The site posed a mixed chemical problem. Nonpolar side chains (F18, L61, L67, L68, L91) lay on the target's helices among basic residues (R20, K71, K83), acidic ones (D59, E63, E94, D100) and small polar ones (S60, T64, S87, T90). A binder therefore had to cover greasy surface while placing charge and polarity where the target could answer them. The target was a head-to-tail adaptor, a type of protein that helps join the head and tail of a tailed bacteriophage.

Target sequence: MANNKSISDELMKKARGFLRITIENDEVINTEITTLIKACRQDLIRNGITSTKAESEEDSLIETAILLYLKAEFGLDNKNYEKYRNSYETLRTELSLTSDYVNEVVKNVE

The binder was an 80-residue helical minibinder, used as the first reference.

Starting binder sequence: SNEIEREARKLLIGVRALAQLLRSDDDDKDELIEFFSEIFGVSKETAEKFLEIIEKASNSSDEEIIEKFRDIYEAFLESQ

A model of the two together, with the target as the first chain:
Amino acid sequence: MANNKSISDELMKKARGFLRITIENDEVINTEITTLIKACRQDLIRNGITSTKAESEEDSLIETAILLYLKAEFGLDNKNYEKYRNSYETLRTELSLTSDYVNEVVKNVE
Amino acid sequence: SNEIEREARKLLIGVRALAQLLRSDDDDKDELIEFFSEIFGVSKETAEKFLEIIEKASNSSDEEIIEKFRDIYEAFLESQ
């Protein structure tokens, strides 16, 4: 289970903002969001992205992936599911072909 | 610099992912510009320039687009 890294209050606020959710203290909504963020991270890892990158809250492309994943998967009857899911999968493929996201960067320190 | 080049490549990947979403409805455009600006740490005006380049770049190579993104990103950084 790759759920060891907690999700910051800052990322939770961004996620709720993107989903246009104004209620900040609804436990059911917040649990669905955290569950989906963790699922997104696992899906990225399954597709070859390193855990360090997939668990980042500071990498802009990882935040974009989380945003698209949430837009696709949050809620029950999402009429825009295909559009957001397709964009997520395209980005996931791009990341899996980008060396910074599939390799630990060691030699750049030297 | 190599960091500007790397960031321009990341911007290209991110803008393309978000630009896919704009094909069907203009109501989402301002929302996506806002979130792109927040995620990538650029002004909304700069985010709009990136999106405009992708919209007009039907026949441009990735390297041509990256060069334009680099110029815009450098100008943004100089304005800070």

Both the structures and the changes in binding described here were computed by a model; none was measured. In the starting model, helix 1 of the binder placed K10 against target D59 and L61, I13 on L61, and L21 among K83, Y84 and S87. Helix 2 placed E31 between R20 and K71, with F35, I39 and F40 along the nonpolar surface. Each candidate below was compared with the reference current at the time, which was replaced only where stated.

The first candidate carried F40S, in helix 2 of the binder. F40 had rested on target S60 and L61. The substitution is computed to be strongly unfavorable, and the reference was kept. S40 held no lasting contact with the target, and new contacts from L18, Q20 and D26 did not compensate in the prediction. The likely reason is size and polarity: serine is too small and too polar to replace a phenyl ring over L61.

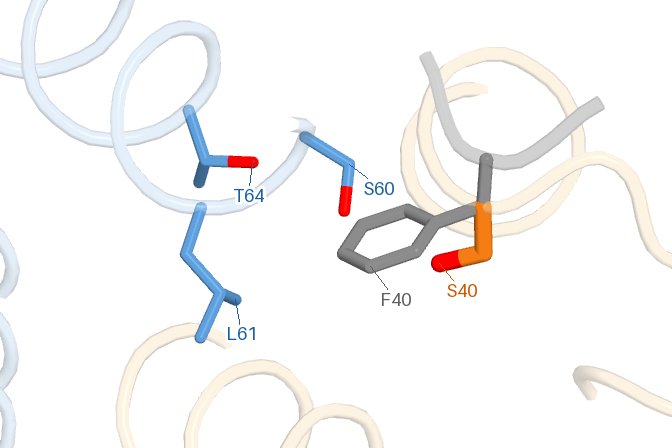
Close-up of F40S, with the old side chain in gray, the new one in orange and target residues S60, L61 and T64 in blue. Dashes in these pictures mark polar contacts in a single prediction; the text counts only contacts that most of the models share.

The second candidate joined F35V + I39V, one helical turn apart in helix 2. F35 had touched F18, R20 and L67, and I39 had touched S60 and E63. Together they are computed to be unfavorable, and the reference stood. V35 kept only F18, while V39 retained both of its neighbors; E31 also lost its salt bridge with K71. The smaller side chains probably covered less nonpolar surface, though the pair does not show which mattered more.

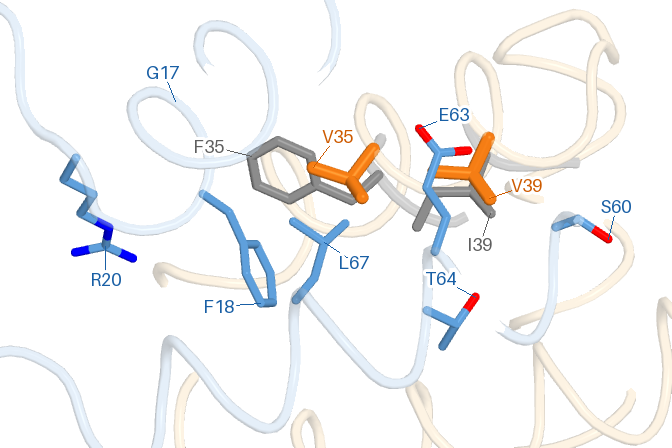
Close-up of F35V and I39V beside target residues G17, F18, R20, S60, E63, T64 and L67.

F35V + F40L formed the next candidate. F35 again began on F18, R20 and L67, and F40 on S60 and L61. A strongly unfavorable change is computed for the pair, so the reference was unchanged. V35 touched only F18, and L40 had just a marginal contact with S60, although I39 gained T64. Leucine is nonpolar but lacks the ring of phenylalanine, which may explain the lost contact with L61; the share owed to each substitution remains unknown.

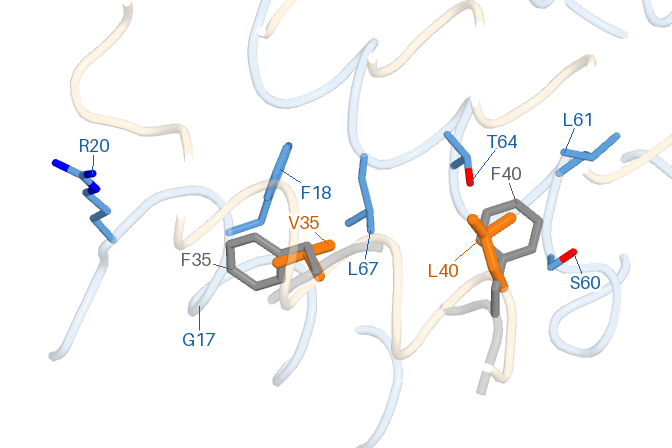
Close-up of F35V and F40L with target residues G17, F18, R20, S60, L61, T64 and L67.

S24G lay in the loop between helices 1 and 2 of the binder, where S24 had made only a glancing contact with target K83. This substitution is computed to be favorable, and the S24G design became the new reference. G24 itself made no lasting contact, while Q20 gained one with T90. Little was lost by removing a side chain that had done so little, but the contacts do not fully explain the gain.

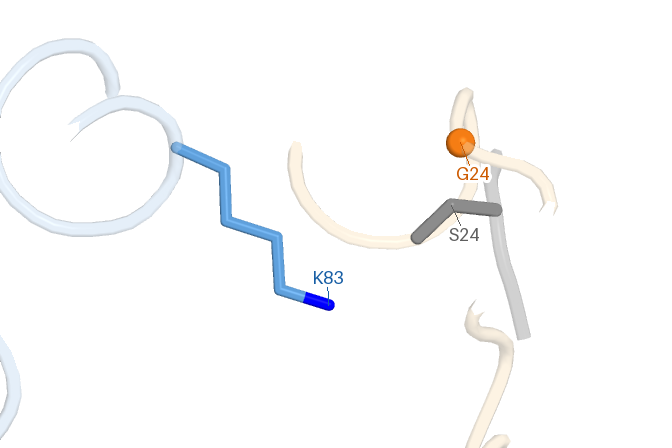
Close-up of S24G near target residue K83.

R6W + I39T was then built on the S24G reference. In that model R6, in helix 1, formed a salt bridge with target D100, and I39 packed against S60, E63 and L67. The combination is computed to be strongly unfavorable and was not carried forward. W6 touched T98, D100 and Y101, and T39 kept S60 and E63 but not L67. Tryptophan cannot replace arginine's positive charge beside D100, and threonine is more polar than isoleucine; either change could have contributed.

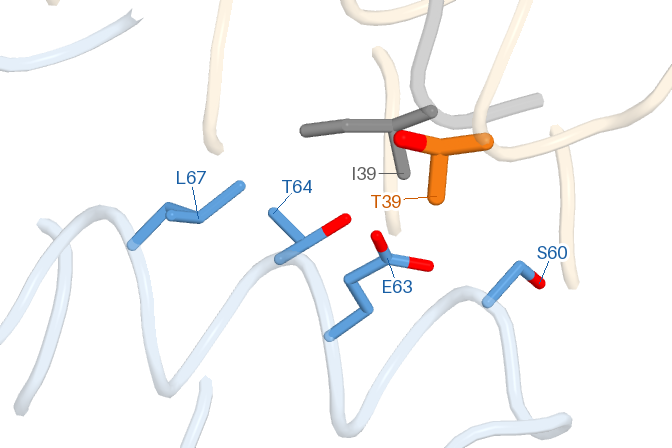
Close-up of I39T with target residues S60, E63, T64 and L67.

E31M replaced an acid at the start of helix 2. E31 had formed salt bridges with both R20 and K71 of the target. The substitution is computed to be unfavorable, leaving the S24G design as the reference. M31 still lay against R20, but both salt bridges were gone, along with the R6 bridge to D100 and two helix 1 contacts, A17 with L91 and a Q20 hydrogen bond to T90. The plainest inference is that a neutral side chain could not answer the two basic residues.

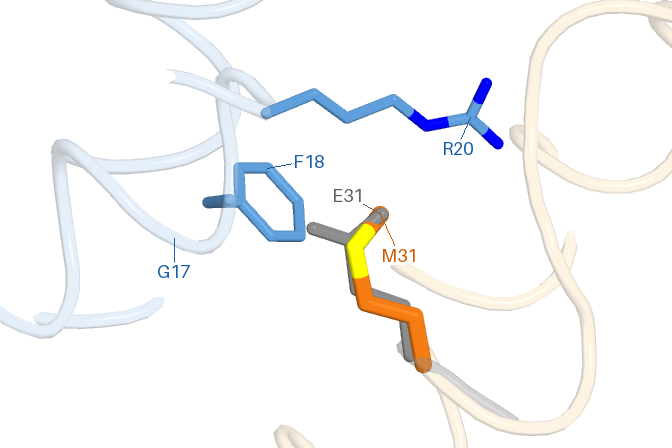
Close-up of E31M near target residues G17, F18 and R20, with the old binder laid onto the new pose.

The following candidate combined I13P + D26I. I13, within helix 1, had covered target L61 and E94; D26, in the loop, had no lasting contact. The pair is computed to be strongly unfavorable, and the reference was retained. Neither new side chain was placed with confidence, so no new contacts can be read from the model. Proline commonly disrupts the interior of a helix, which is a plausible cause, but D26I was not tested separately.

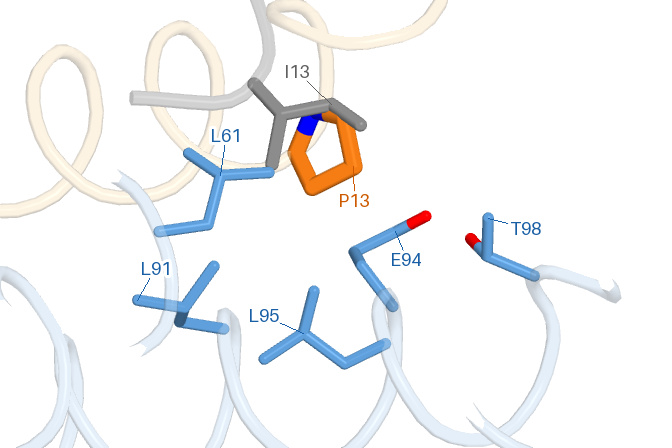
Close-up of I13P with target residues L61, L91, E94, L95 and T98.

With F35Q, a polar side chain took the place of an aromatic one in helix 2. F35 touched F18 in the S24G reference. The change is computed to be neutral, and the reference was not replaced. Q35 moved its contact from F18 to L67, while Q20 lost its hydrogen bond to T90 and L21 its contact with S87. The exchange of one nonpolar partner for another may account for the small net effect.

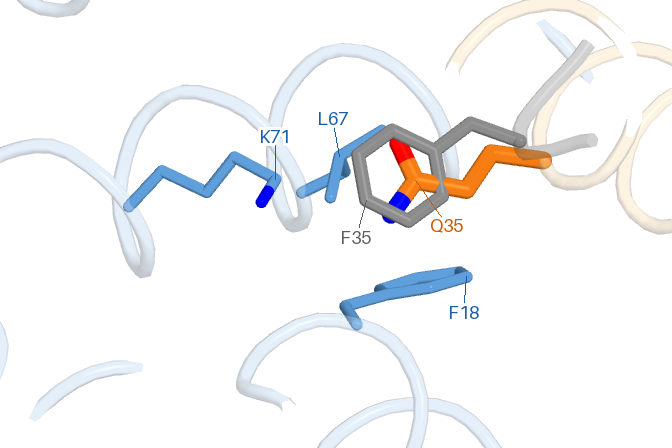
Close-up of F35Q with target residues F18, L67 and K71.

G14W introduced the largest natural side chain at a helix 1 glycine that had only grazed target L61. It is computed to be strongly unfavorable, and the reference was kept. W14 gained contacts with L61 and T64, including a hydrogen bond to T64, yet Q20 lost S87 and F40 lost L61. Tryptophan's bulk may have displaced neighbors that already used this surface, so added contacts at one position did not translate into stronger predicted binding.

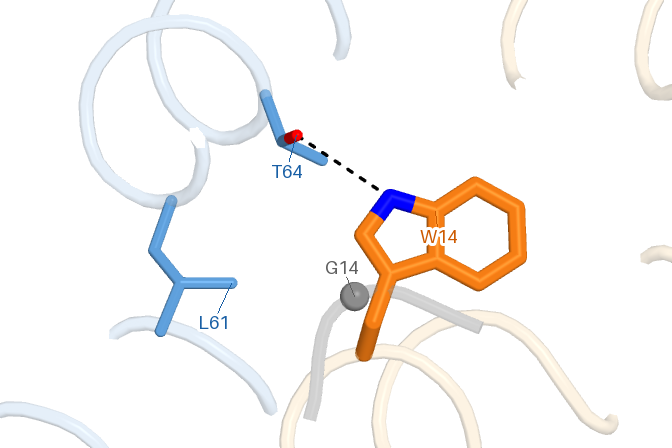
Close-up of G14W with target residues L61 and T64.

A17G removed a single methyl group from helix 1. A17 had packed on target L91, and its backbone had hydrogen-bonded to S87. The substitution is computed to be strongly unfavorable, so the S24G design remained the reference. G17 came only marginally near L68 and S87, and Q20 lost both its contact and its hydrogen bond with T90. Glycine has no side chain to cover L91 and makes a helix more flexible, which together may have loosened this segment.

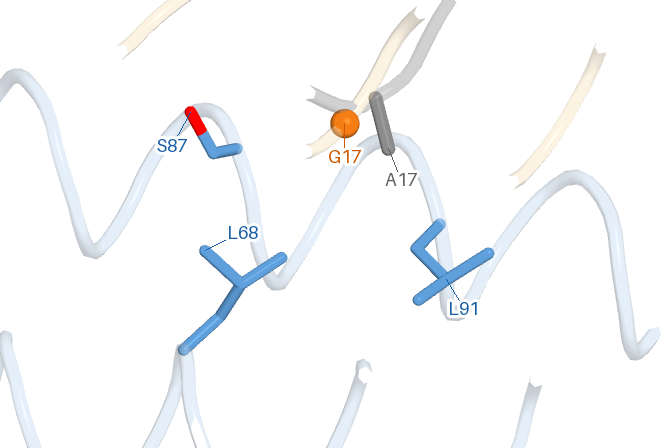
Close-up of A17G with target residues L68, S87 and L91.

K56N + S58L lay at the end of helix 3 and in the loop after it, and neither original residue touched the target. The pair is nevertheless computed to be strongly unfavorable, and the reference did not change. N56 and L58 made no lasting contact either. Elsewhere, K10 lost its salt bridge with D59 and Q20 gained a contact with N86. The lost bridge may have contributed, but the contacts do not show how these distant substitutions caused it.

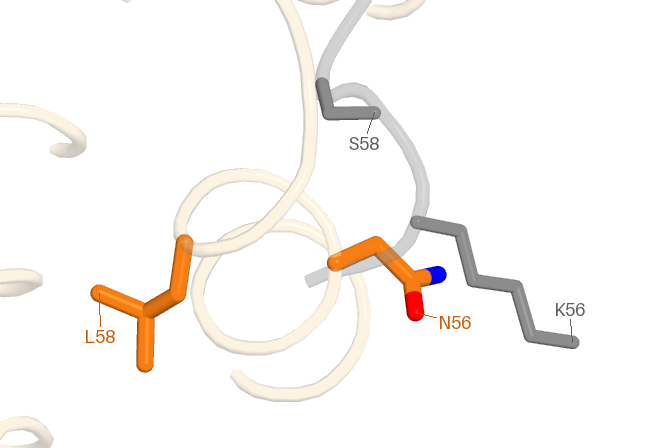
Close-up of K56N and S58L, with no target residue close enough to be drawn.

F35I + F40Y altered two aromatic positions of helix 2. In the reference, F35 touched F18, and F40 touched S60 and L61. The pair is computed to be unfavorable and was set aside. I35 held F18 and added L67; Y40 kept S60 and L61 and added a hydrogen bond to T64; the backbone of I39 hydrogen-bonded to S60. Since contacts were gained rather than lost, they do not explain the outcome, nor can it be assigned to either substitution.

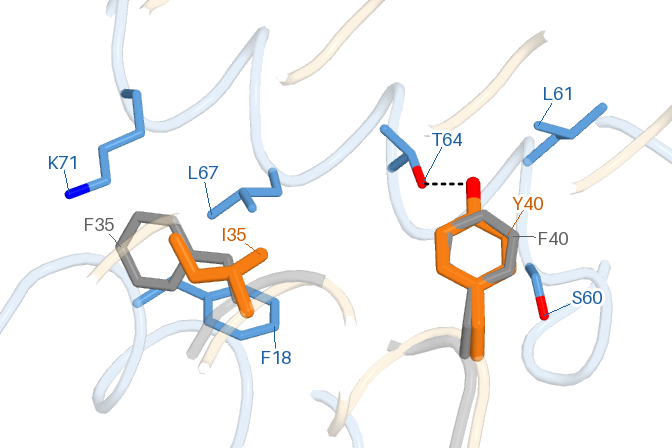
Close-up of F35I and F40Y with target residues F18, S60, L61, T64, L67 and K71.

F35L tested leucine alone at the same helix 2 position, again starting from a contact with F18. This is computed to be unfavorable, and the reference stayed in place. L35 also touched F18, so the contact list offers no clear reason. Loss of the aromatic ring is one possibility, but F35Q lost it too and was computed to be neutral, so the ring alone cannot be the explanation.

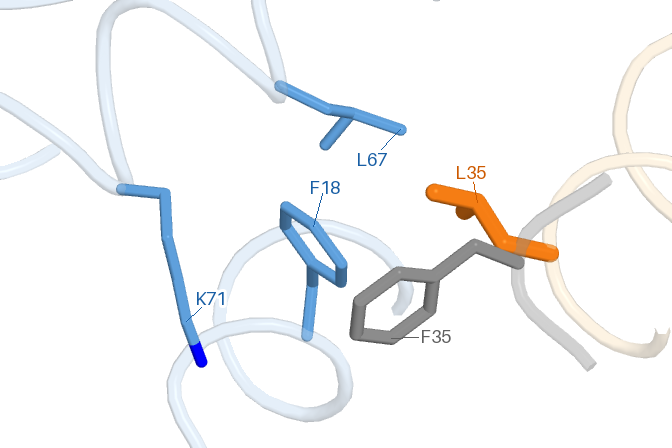
Close-up of F35L with target residues F18, L67 and K71.

K10R + D28Y paired a helix 1 substitution with one in the loop. K10 had formed a salt bridge with D59 and packed on L61, whereas D28 had no lasting contact in this reference. Together they are computed to be strongly unfavorable, and the reference was kept. R10 held L61 but moved its salt bridge to D100 and came near the like charge of target K53; Y28 touched nothing steadily, and Q20 lost T90. Repulsion from K53 may have contributed, with the effect of D28Y unresolved.

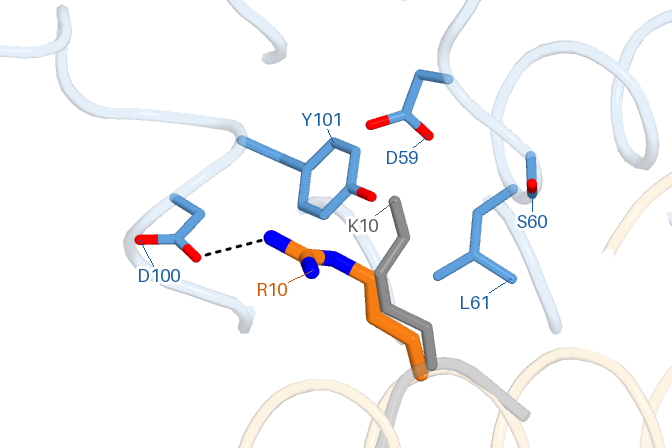
Close-up of K10R with target residues D59, S60, L61, D100 and Y101.

Q20I + I39F changed one residue in each of the first two helices. Q20 had touched S87 and T90, with a hydrogen bond to T90, and I39 had covered S60, E63 and L67. The pair is computed to be strongly unfavorable, and the reference was unchanged. Neither I20 nor F39 was placed with confidence. Isoleucine cannot form the side-chain hydrogen bonds available to glutamine, and phenylalanine is bulkier than isoleucine, but the model does not separate these effects.

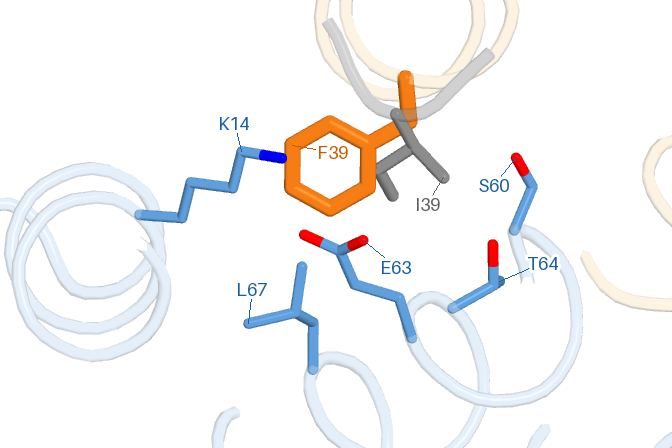
Close-up of I39F with target residues K14, S60, E63, T64 and L67.

D26L + E31D came next. D26, in the loop, had no lasting contact, while E31 formed salt bridges with R20 and K71. The pair is computed to be favorable, and the design carrying S24G + D26L + E31D became the new reference. L26 packed on N80 and K83, D31 kept the bridge to R20, and L32 gained Y84, although A17 lost L91 and Q20 lost S87 and its T90 hydrogen bond. Leucine probably added nonpolar cover while aspartate preserved the negative charge; their separate contributions are unknown.

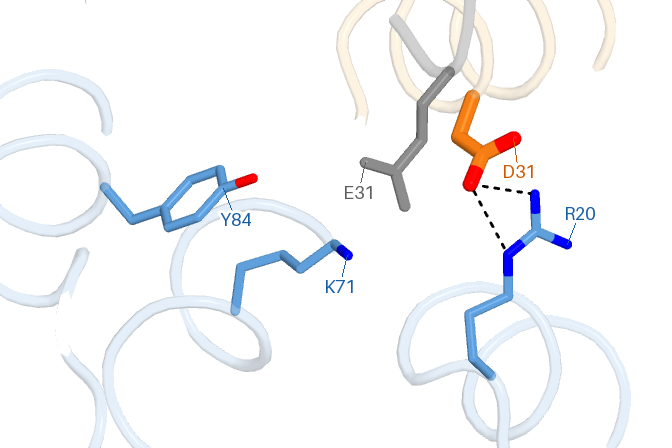
Close-up of E31D with target residues R20, K71 and Y84.

I39V was made alone on this updated reference, in which I39 reached F18, S60, E63 and L67. It is computed to be unfavorable, and the reference was retained. V39 kept S60 and E63 but lost F18 and L67, while L32 gained F18. Here the effect belongs to a single substitution: valine, one carbon shorter, probably left part of the nonpolar surface uncovered.

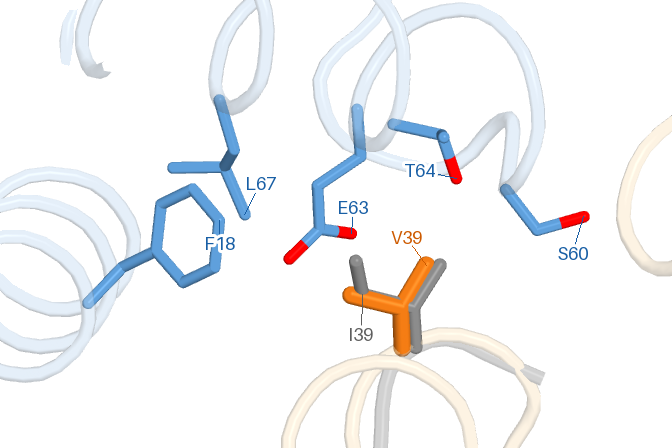
Close-up of I39V with target residues F18, S60, E63, T64 and L67.

R16K exchanged one basic residue for another in helix 1, where R16 had no lasting contact with the target. The substitution is computed to be unfavorable, and the reference was again kept. K16 made no lasting contact either. With the charge conserved and no change in contacts, the model offers no visible reason for the result.

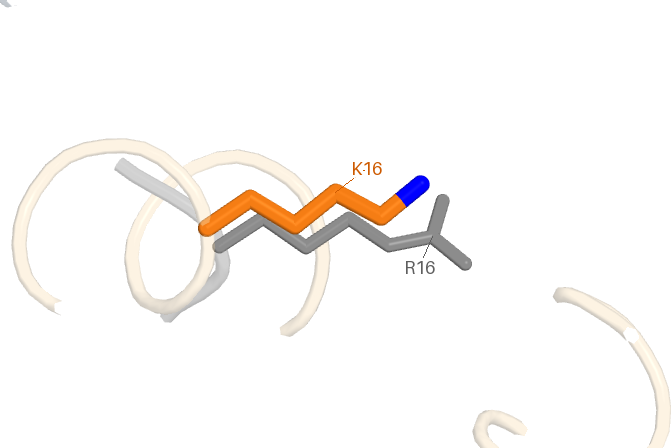
Close-up of R16K, with no target residue close enough to be drawn.

The best design overall was thus the starting binder with S24G + D26L + E31D, and its predicted binding was far better than that of the start.

Final binder sequence: SNEIEREARKLLIGVRALAQLLRGDLDDKDDLIEFFSEIFGVSKETAEKFLEIIEKASNSSDEEIIEKFRDIYEAFLESQ

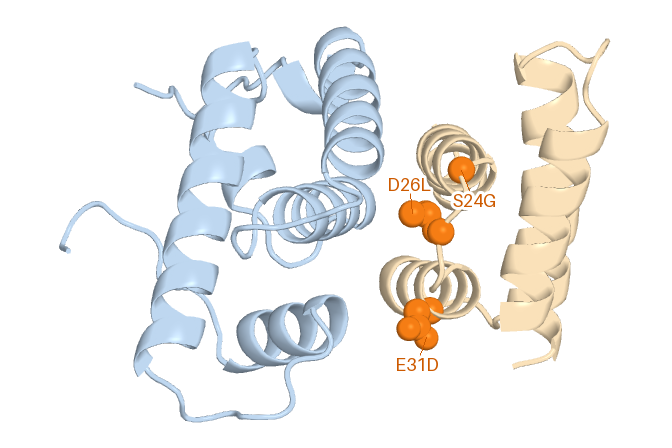
The whole final complex, with the target in pale blue, the binder in pale orange and the side chains that differ from the start as orange spheres.

The predictions favor a binder that joins a nonpolar center to matched charges at its edges. In helix 2, position 40 favors phenylalanine over S60 and L61: serine alone was strongly unfavorable, and leucine and tyrosine also fared poorly, though only alongside changes at F35. Position 39 favors isoleucine, which reached F18 and L67 as well as S60 and E63; valine alone was unfavorable, while threonine and phenylalanine were tested only in pairs. Position 35 is less clear, since glutamine was neutral and leucine unfavorable, but no replacement improved on phenylalanine.

Charge should oppose charge. An acid at position 31 suits R20, as the loss with methionine suggests, and aspartate was accepted together with D26L. Basic residues at positions 6 and 10 face D100 and D59; their replacements did poorly, but only in combinations. In the loop, glycine at 24 was favorable by itself, and leucine at 26 appears useful against N80 and K83, with its own share unproven. Along helix 1, the predictions favor I13 against L61 and E94, alanine at 17 and a small residue at 14. They advise against proline within that helix, bulk at position 14, and trimming the nonpolar side chains that cover F18, L61 and L67. Losses at residues far from the target also suggest caution where the contacts give no warning.